# Antibody Fv variants against 30S ribosomal protein S8

The target is 30S ribosomal protein S8 from Halobacteriales: MDDQAIKNEIVYAMVRKRITGGNKKQVTTIVGMPLPSHLEGRGKALIDDLVQDGVVERYGGGHRANVRLSSLDAGVAYLRANDGEVPFGFE

The starting Fv, with heavy and light chains each numbered sequentially: VH: QITLKESGPTLVKPTQTLTLTCTFSGFSPSTKRRRDSWIRQPPGKALEWLALITYYGIAHNNPSLKSRLTVTKDTSKNQVVLTMTNMDPVDTATYYCARIEGIPAFNYWGQGTLVTVSS VL: DIQMTQSPSSLSTSVGDRVTITCRASQGIDRFLAWYQQKPGKAPKLLIYEASYLYSGVASRFSGSGSGTDFTFTISSLQPEDVATYFCQQDDDYPTTFGQGTKLEIK

Here is the predicted structure of the unmutated complex.
């Protein structure tokens, strides 16, 4: 299983559900939406990569940190740059 | 135009493993990534989603069926394969493969194959 | 799992009548809902996606509306070829789930 594929699925779900601005979600919710249960742990770890890349922003600390996209445009650009599917309506 | 066709056994005995293959043929005008799914329908009942596999090969299984399901794909053969273990008479249904491509809904369906589980 | 409840379960009406079928989700699903038509012995056929977008090649008498938990499917003027069972399907969360269907018949 390719880490880039997992990151693309996370960003896809965040763009599709407009997780940006005032709309923040716990990391566990964000990885649970697009990923099967056996990939959720890896997905949580890859959130750190997405934060380092600047496409995702983390709010709060500890076990209950919330995340959002930096912007919808950043999420779409990330998907295009990484051969990811862009959600309907964002082309 | 793309077409989907399910193939595999139509009669299996209880406890046996069912293997179904969906073969995709024809030209798809979209270069977008696609998601392929298995969906079943017991006679006279609602559709039940079984499993889905993404373009990158991430597989999702319906949790109500626990670990009974495996979905894989072979892009070189344009095939998606469902394996379902420990079949029971309640699993008797028409099994469809379906594709999401270009829009966020199942826009392509196979004709379906009736699988009967009986002694 | 998100439960989809359709109403009515069956409907018998006349050619030319307006048909309305509703679908209710057990939790908010935004606009992530599709409608399908299924005739006996055939696979489902997509009619509406994202609650209100008409799929290519589908007659304009079909329409959909709603968001959140309450959705409506309408046939503006029933035609003989519309005799079928109609299903809603949510695409908000795994597992994707279908309504039990509405069987539509002509008097």
């Amino acid at each position: 299983m390719d880490d880039q594929a997992i990151k693309n699925e996370i960003v896809y779900a965040m763009v599709r559900k407009r997780i940006t601005g005032g709309n923040k979600k716990q990391v566990t919710t964000i990885v649970g939406m697009p990923l099967p249960s056996h990939l959720e742990g890896r997905g949580k770890a890859l959130i750190d990569d997405l934060v380092q890349d600047g496409v995702v922003e983390r709010y709060g600390g500890g076990h209950r940190a919330n995340v959002r996209l930096s912007s919808l445009d950043a999420g779409v650009a990330y998907l295009r740059a990484n051969d990811g599917e862009v959600p309907f309506g964002f082309e | 135009q793309i077409t989907l066709k399910e193939s595999g056994p139509t009669l299996v005995k209880p406890t046996q493993t069912l293997t179904l293959t969906c073969t995709f043929s024809g030209f798809s005008p979209s270069t977008k990534r696609r998601r392929d799914s298995w969906i079943r329908q017991p006679p006279g009942k609602a559709l039940e989603w079984l499993a889905l596999i993404t373009y990158y090969g991430i597989a999702h299984n319906n949790p109500s069926l626990k670990s009974r399901l495996t979905v894989t794909k072979d892009t070189s053969k344009n095939q998606v394969v469902l394996t379902m273990t420990n079949m029971d008479p309640v699993d008797t249904a028409t099994y469809y493969c379906a594709r999401i491509e270009g829009i966020p809904a199942f826009n392509y369906w196979g004709q379906g194959t009736l699988v009967t589980v009986s002694s | 799992d998100i439960q989809m409840t359709q109403s009515p379960s069956s409907l018998s009406t006349s050619v030319g009548d307006r048909v309305t079928i509703t679908c209710r989700a057990s939790q908010g699903i935004d606009r992530f809902l599709a409608w399908y038509q299924q005739k006996p012995g055939k696979a489902p056929k997509l009619l509406i996606y994202e609650a209100s977008y008409l799929y290519s090649g589908v007659a304009s008498r079909f329409s959909g509306s709603g968001s959140g938990t309450d959705f409506t499917f309408t046939i503006s003027s029933l035609q003989p070829e519309d005799v079928a069972t109609y299903f809603c399907q949510q695409d908000d969360d795994y597992p994707t789930t279908f309504g039990q269907g509405t069987k539509l018949e002509i008097k």

All structures and binding outcomes here are computed predictions, not measurements.

## Light D92->Q/Y94->M

I'm tempted to drop light D92->Q/Y94->M from the panel. Would that mean missing a better binder?

No, drop it; predicted binding declines. In CDR-L3, Q92 keeps the backbone hydrogen bond to target K17 but loses the salt bridge, which light D93 takes over. M94 loses the tyrosine's faint contact with target M33 and P34. Either swap could be responsible.

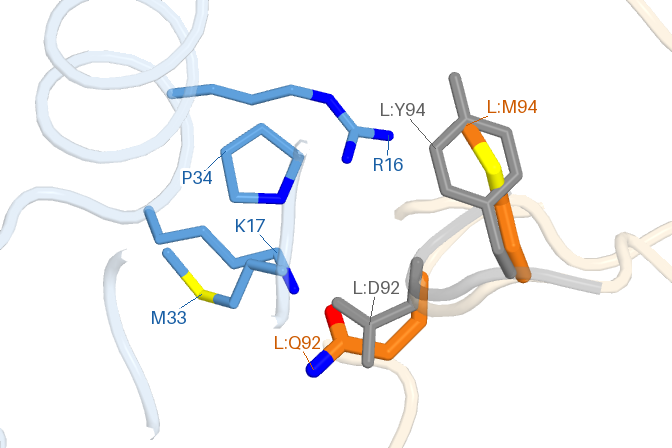
Light D92->Q/Y94->M near target R16, K17, M33 and P34, with old side chains gray, new ones orange and target residues blue. Dashes in these pictures mark polar contacts in a single prediction; the text counts only contacts that most of the models share.

## Light F32->V

Does light F32->V weaken the interaction with the target?

Yes, it weakens the modelled interaction. F32 in CDR-L1 rests against target R16 and K17, whereas valine only grazes R16, and light D91 loses its backbone hydrogen bond to that arginine. Valine is probably too short to cover these long side chains.

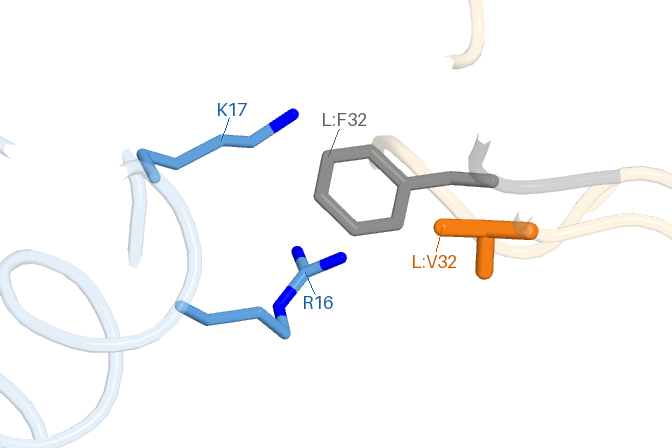
Light F32->V beside target R16 and K17.

## Heavy I58->F

Is heavy I58->F likely to harm binding?

No, it is predicted to be neutral. I58 in CDR-H2 sits against target A5, I6, P36 and L39, and phenylalanine adds M1 and E9. However, heavy R35 loses its contacts with target Y12 and E85, so gains and losses may cancel.

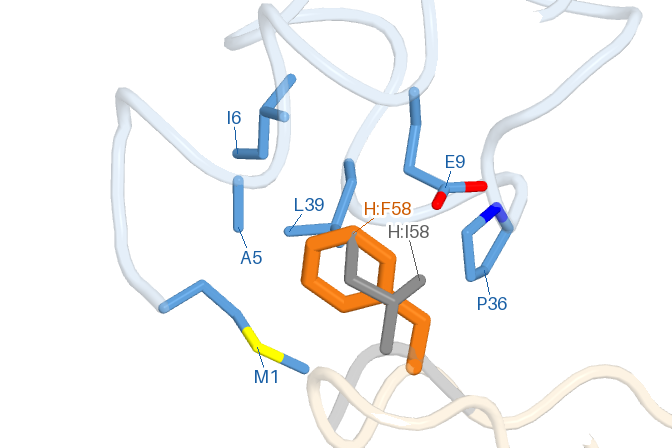
Heavy I58->F among target M1, A5, I6, E9, P36 and L39.

## Heavy I58->F / light D92->Y

If the heavy I58->F / light D92->Y variant were made, would it lose grip on the target?

No, its predicted grip stays about the same. Heavy F58 makes the same contacts as it does alone. Light Y92 keeps the backbone hydrogen bond to target K17 and replaces the salt bridge with packing, suggesting that this charge is dispensable.

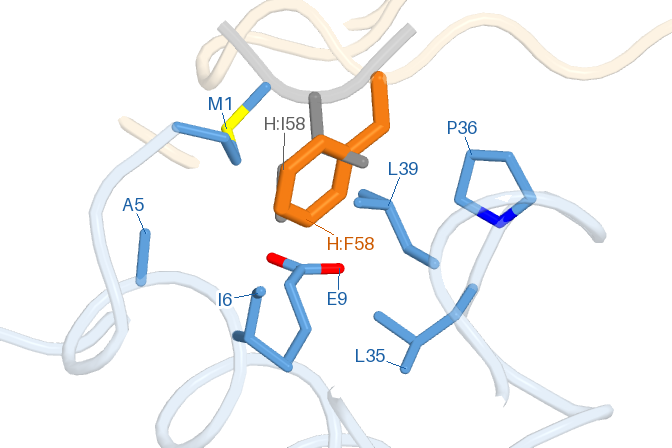
Heavy I58->F with target M1, A5, I6, E9, L35, P36 and L39.

## Heavy R33->T / light F32->Y

Would dropping heavy R33->T / light F32->Y mean missing a better binder?

No, drop it; computed binding declines. In CDR-H1, R33 lies against target G84 and E85, while threonine reaches only E85. Light Y32 preserves the packing against target R16 and K17 and adds a hydrogen bond to the R16 backbone. The cost could lie in the shorter heavy side chain or in accommodating the new hydroxyl.

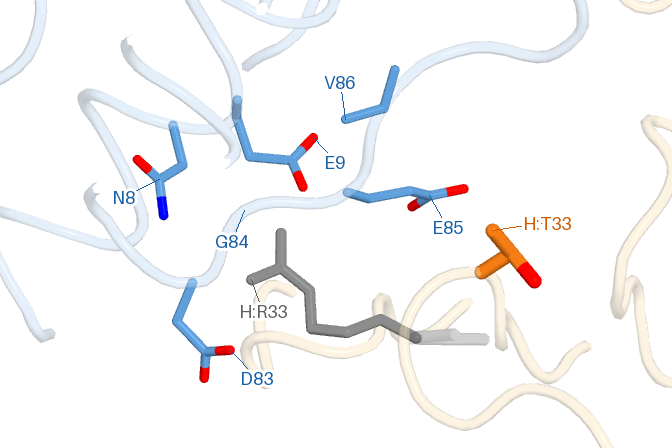
Heavy R33->T near target D83, G84, E85 and V86.

## Heavy I58->R / light D92->E

Does heavy I58->R / light D92->E weaken the interaction?

Yes, the predicted interaction is far weaker. The variant cannot be placed reliably on the target, so its contacts are unknown. Heavy I58 faces the nonpolar target residues A5, I6, P36 and L39, plausibly a poor home for a charge. Lengthening light D92, the partner of target K17, may also contribute.

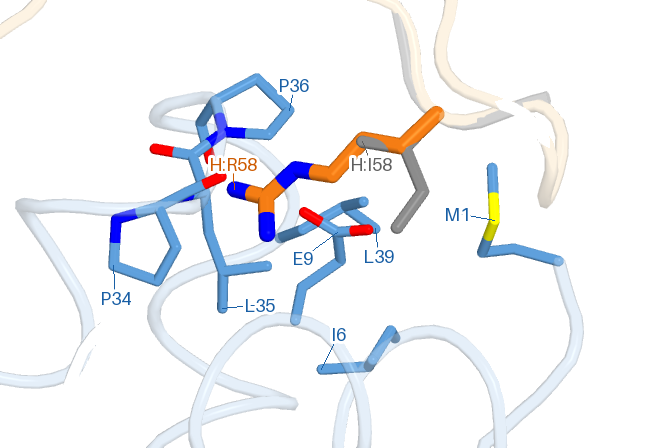
Heavy I58->R, laid onto the baseline's pose, near target I6, E9, P36 and L39.

## Heavy Y56->E/H60->N

Is heavy Y56->E/H60->N likely to be harmful to binding?

No, it is predicted to help, and this CDR-H2 pair enters the baseline. Y56 lies against target A5 and N8 and hydrogen-bonds to the target D83 backbone; E56 keeps the A5 contact and bonds to N8 instead. N60 retains the hydrogen bond to the target P34 backbone but gives up histidine's packing against L35 and P36. Heavy R33 also gains a salt bridge to target E91. Neither swap can be credited alone.

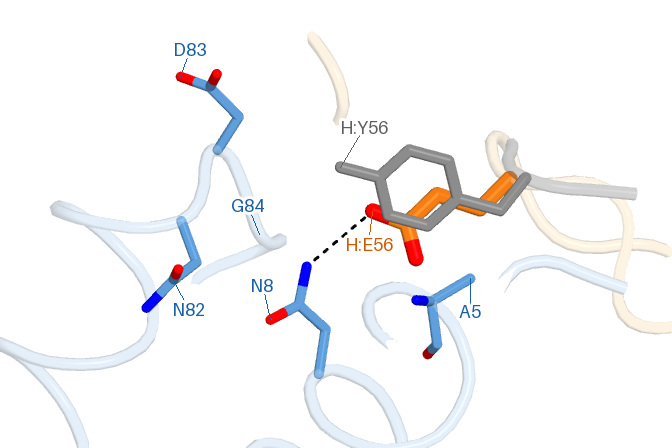
Heavy Y56->E near target A5, N8, N82, D83 and G84.

## Light T96->Y

Would a light T96->Y variant lose grip on the target?

No, its modelled grip tightens, and the swap joins the baseline. Neither threonine nor tyrosine at this CDR-L3 position makes lasting contact with the target, so the contacts do not explain the gain. The larger ring might support neighboring loops.

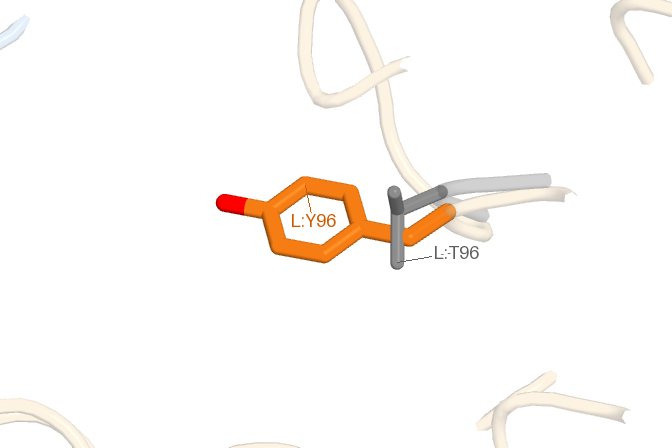
Light T96->Y, with no target residue close enough to be drawn.

## Heavy R33->F

I'm tempted to leave out heavy R33->F. Would I miss a better binder?

No, it is expected to bind about the same. Arginine touches target E85 and hydrogen-bonds to the V86 backbone, while phenylalanine leans on target Y12. Heavy R34 and Y55 pick up contacts with E85, which may compensate.

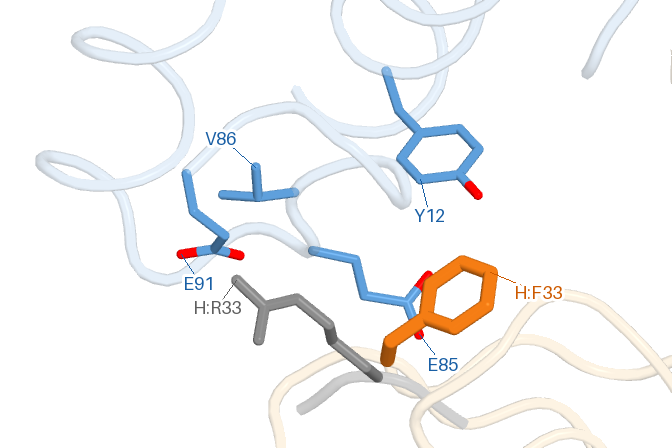
Heavy R33->F with target Y12, E85, V86 and E91.

## Heavy T54->S/E56->D

Does heavy T54->S/E56->D weaken the interaction?

No, the computed interaction is essentially unaffected. In CDR-H2, S54 turns a marginal contact with target E9 into a hydrogen bond. D56 still touches target A5 and bonds to N8, but its negative charge sits near E9. The new bond and the repulsion may offset each other.

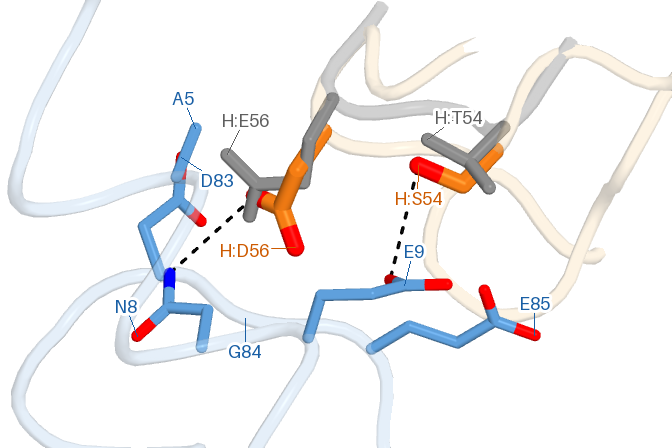
Heavy T54->S/E56->D near target A5, N8, E9 and D83.

## Heavy E56->D / light F32->I

Is heavy E56->D / light F32->I likely to hurt binding?

Yes, the predicted harm is large. Heavy D56 keeps the target A5 contact but lacks the bond to N8 and sits near the like-charged E9. Light I32 only brushes target R16, where phenylalanine covers R16 and K17. The earlier valine result points to the missing ring, though D56 may share the blame.

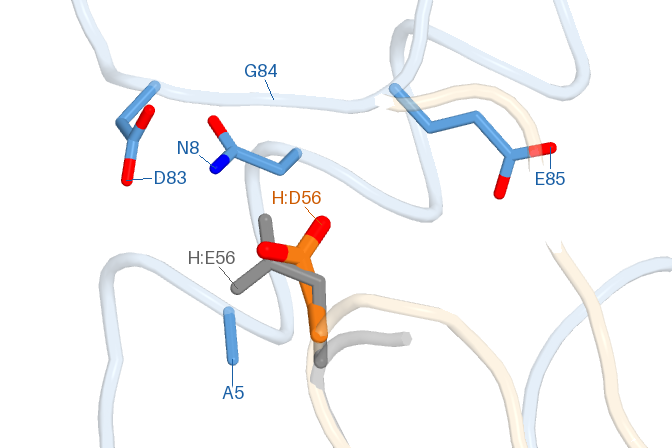
Heavy E56->D near target A5, N8, D83, G84 and E85.

## Heavy G102->M / light D92->Q

If heavy G102->M / light D92->Q were made, would it lose grip?

No, its expected grip is about the same. In CDR-H3, methionine merely skims target F88, as glycine does. Light Q92 loses the salt bridge to target K17 but keeps the backbone hydrogen bond, again suggesting that the charge matters little.

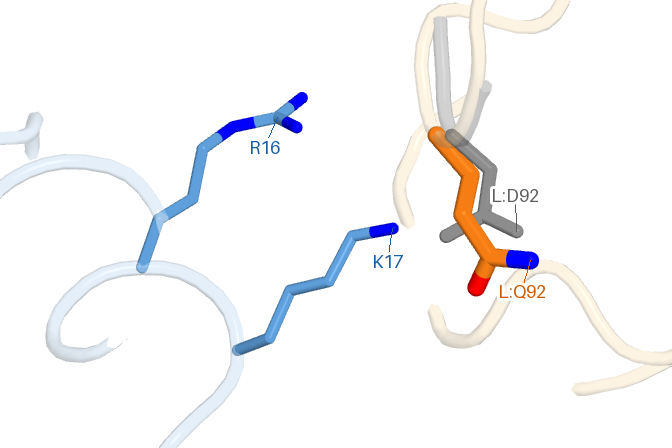
Light D92->Q beside target R16 and K17.

## Light Y94->V

Would cutting light Y94->V from the panel mean missing a better binder?

No, cut it; predicted binding falls. Tyrosine lightly touches target M33 and P34, and valine makes no persistent contact. A salt bridge between heavy K32 and target D83 also disappears. The ring seems to matter more than its modest contact implies, which could also explain the earlier variant carrying M94.

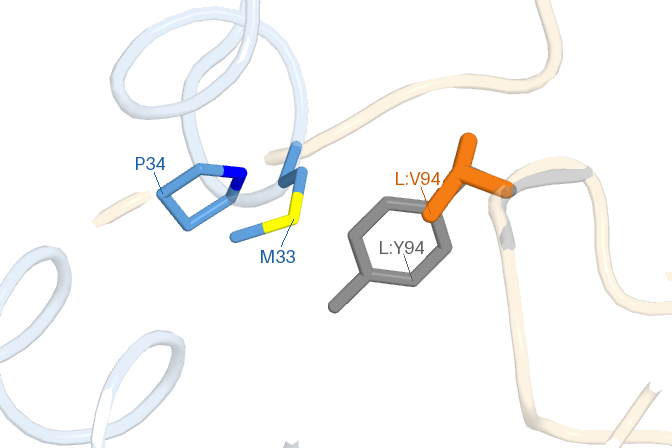
Light Y94->V beside target M33 and P34.

## Heavy R34->H/E56->R

Does heavy R34->H/E56->R weaken the interaction?

No, the predicted interaction tightens, and both swaps enter the baseline. R56 trades glutamate's hydrogen bond with target N8 for salt bridges to D2 and D83, while lying against Q4 and A5. Heavy R33 and Y55 also gain contacts with target D83. In CDR-H1, H34 loses arginine's glancing contact with target E85. A positive charge between two acidic loop residues is a plausible cause, although the swaps are not tested separately.

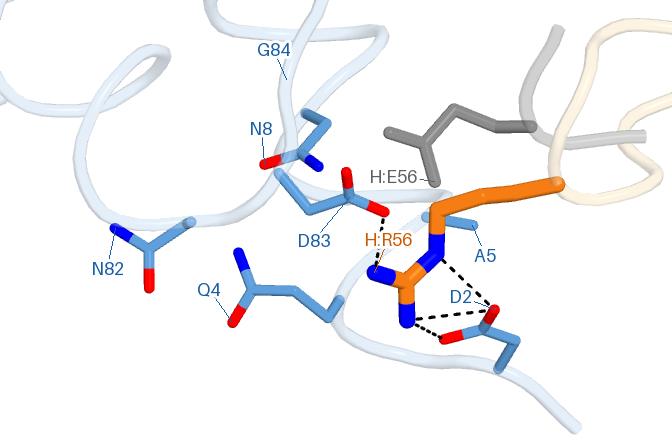
Heavy E56->R among target D2, Q4, A5, N8 and D83.

## Heavy I58->F on the current baseline

Is heavy I58->F likely to be harmful alongside heavy R56 and N60?

Yes, here it is predicted to harm binding. Isoleucine contacts target A5, I6 and E9, whereas phenylalanine meets M1, E9, L35 and P36. Heavy N60 loses its hydrogen bond to target P34, and heavy R35 its packing against target Y12. The same swap is neutral in the starting design, so room for the ring apparently depends on its neighbors.

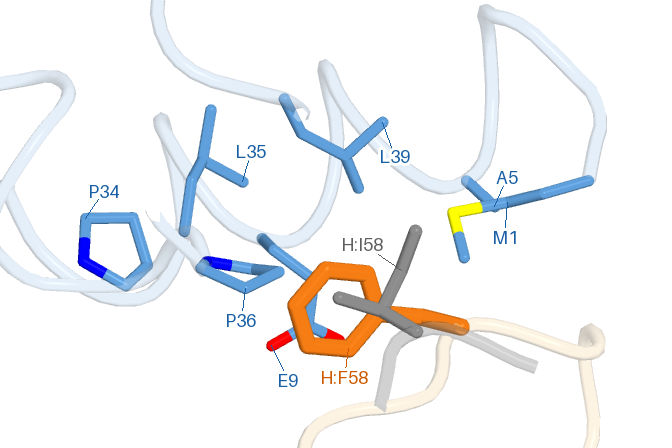
Heavy I58->F near target M1, A5, E9, P34, L35 and P36.

## Light F32->N

If the light F32->N variant were made, would it lose grip on the target?

Yes, its modelled grip loosens greatly. Asparagine hydrogen-bonds to target R16 but gives up the ring's packing against R16 and K17. A small polar group appears to be a poor substitute for a broad aromatic face.

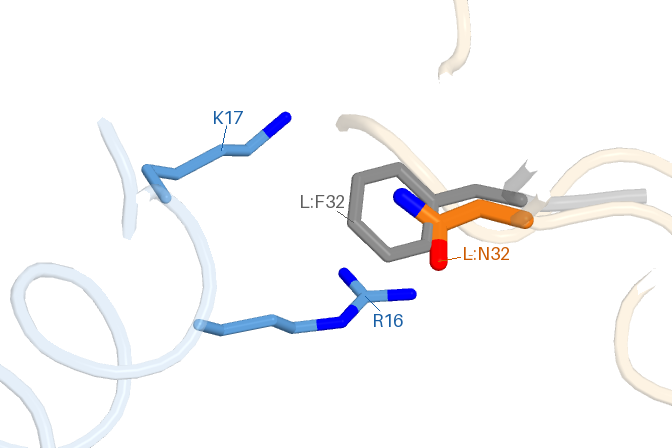
Light F32->N beside target R16 and K17.

## What the predictions favor

The best design carries heavy R34->H/Y56->R/H60->N and light T96->Y, and is predicted to bind far better than the start: VH: QITLKESGPTLVKPTQTLTLTCTFSGFSPSTKRHRDSWIRQPPGKALEWLALITYRGIANNNPSLKSRLTVTKDTSKNQVVLTMTNMDPVDTATYYCARIEGIPAFNYWGQGTLVTVSS VL: DIQMTQSPSSLSTSVGDRVTITCRASQGIDRFLAWYQQKPGKAPKLLIYEASYLYSGVASRFSGSGSGTDFTFTISSLQPEDVATYFCQQDDDYPYTFGQGTKLEIK

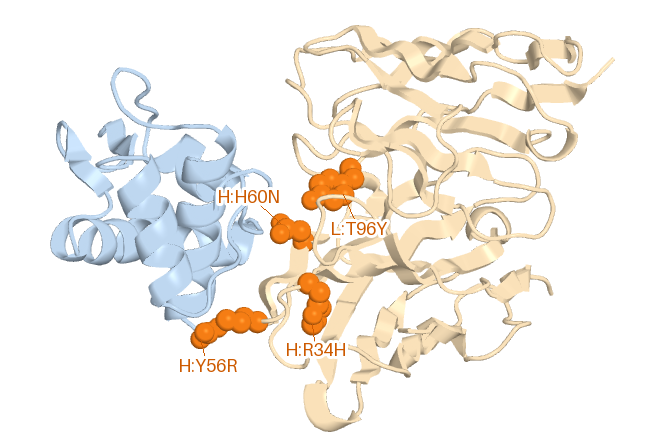
The final complex, with the target pale blue, the binder pale orange and side chains that differ from the start as orange spheres.

At the target's basic R16 and K17, the predictions favor phenylalanine at light 32. Every variant with a smaller residue there fares worse, as does the paired variant with tyrosine. Light D91 and D92 add salt bridges and backbone hydrogen bonds, though the charge at 92 appears replaceable. Tyrosine is favored at light 94, beside target P34, and at light 96, despite no stable target contact.

Facing the acidic target residues D2, E9, D83 and E85, the best model places heavy R33, R35 and R56, with heavy Y55 bonding to the nearby target backbone. Heavy 33 also tolerates phenylalanine. Arginine at heavy 56 is favored together with H34, but positive charge is not the only workable choice, since glutamate there also belongs to an improved variant.

Isoleucine suits heavy 58, against target A5, I6 and E9, while heavy N60 supplies a hydrogen bond to the target P34 backbone. Heavy P104 and light Y49, E50 and Y53 surround target F88, though no swap tests them.

The predictions argue against removing the rings at light 32 and 94, against extra bulk at heavy 58 in the final setting and, from a paired swap only, against arginine at that position.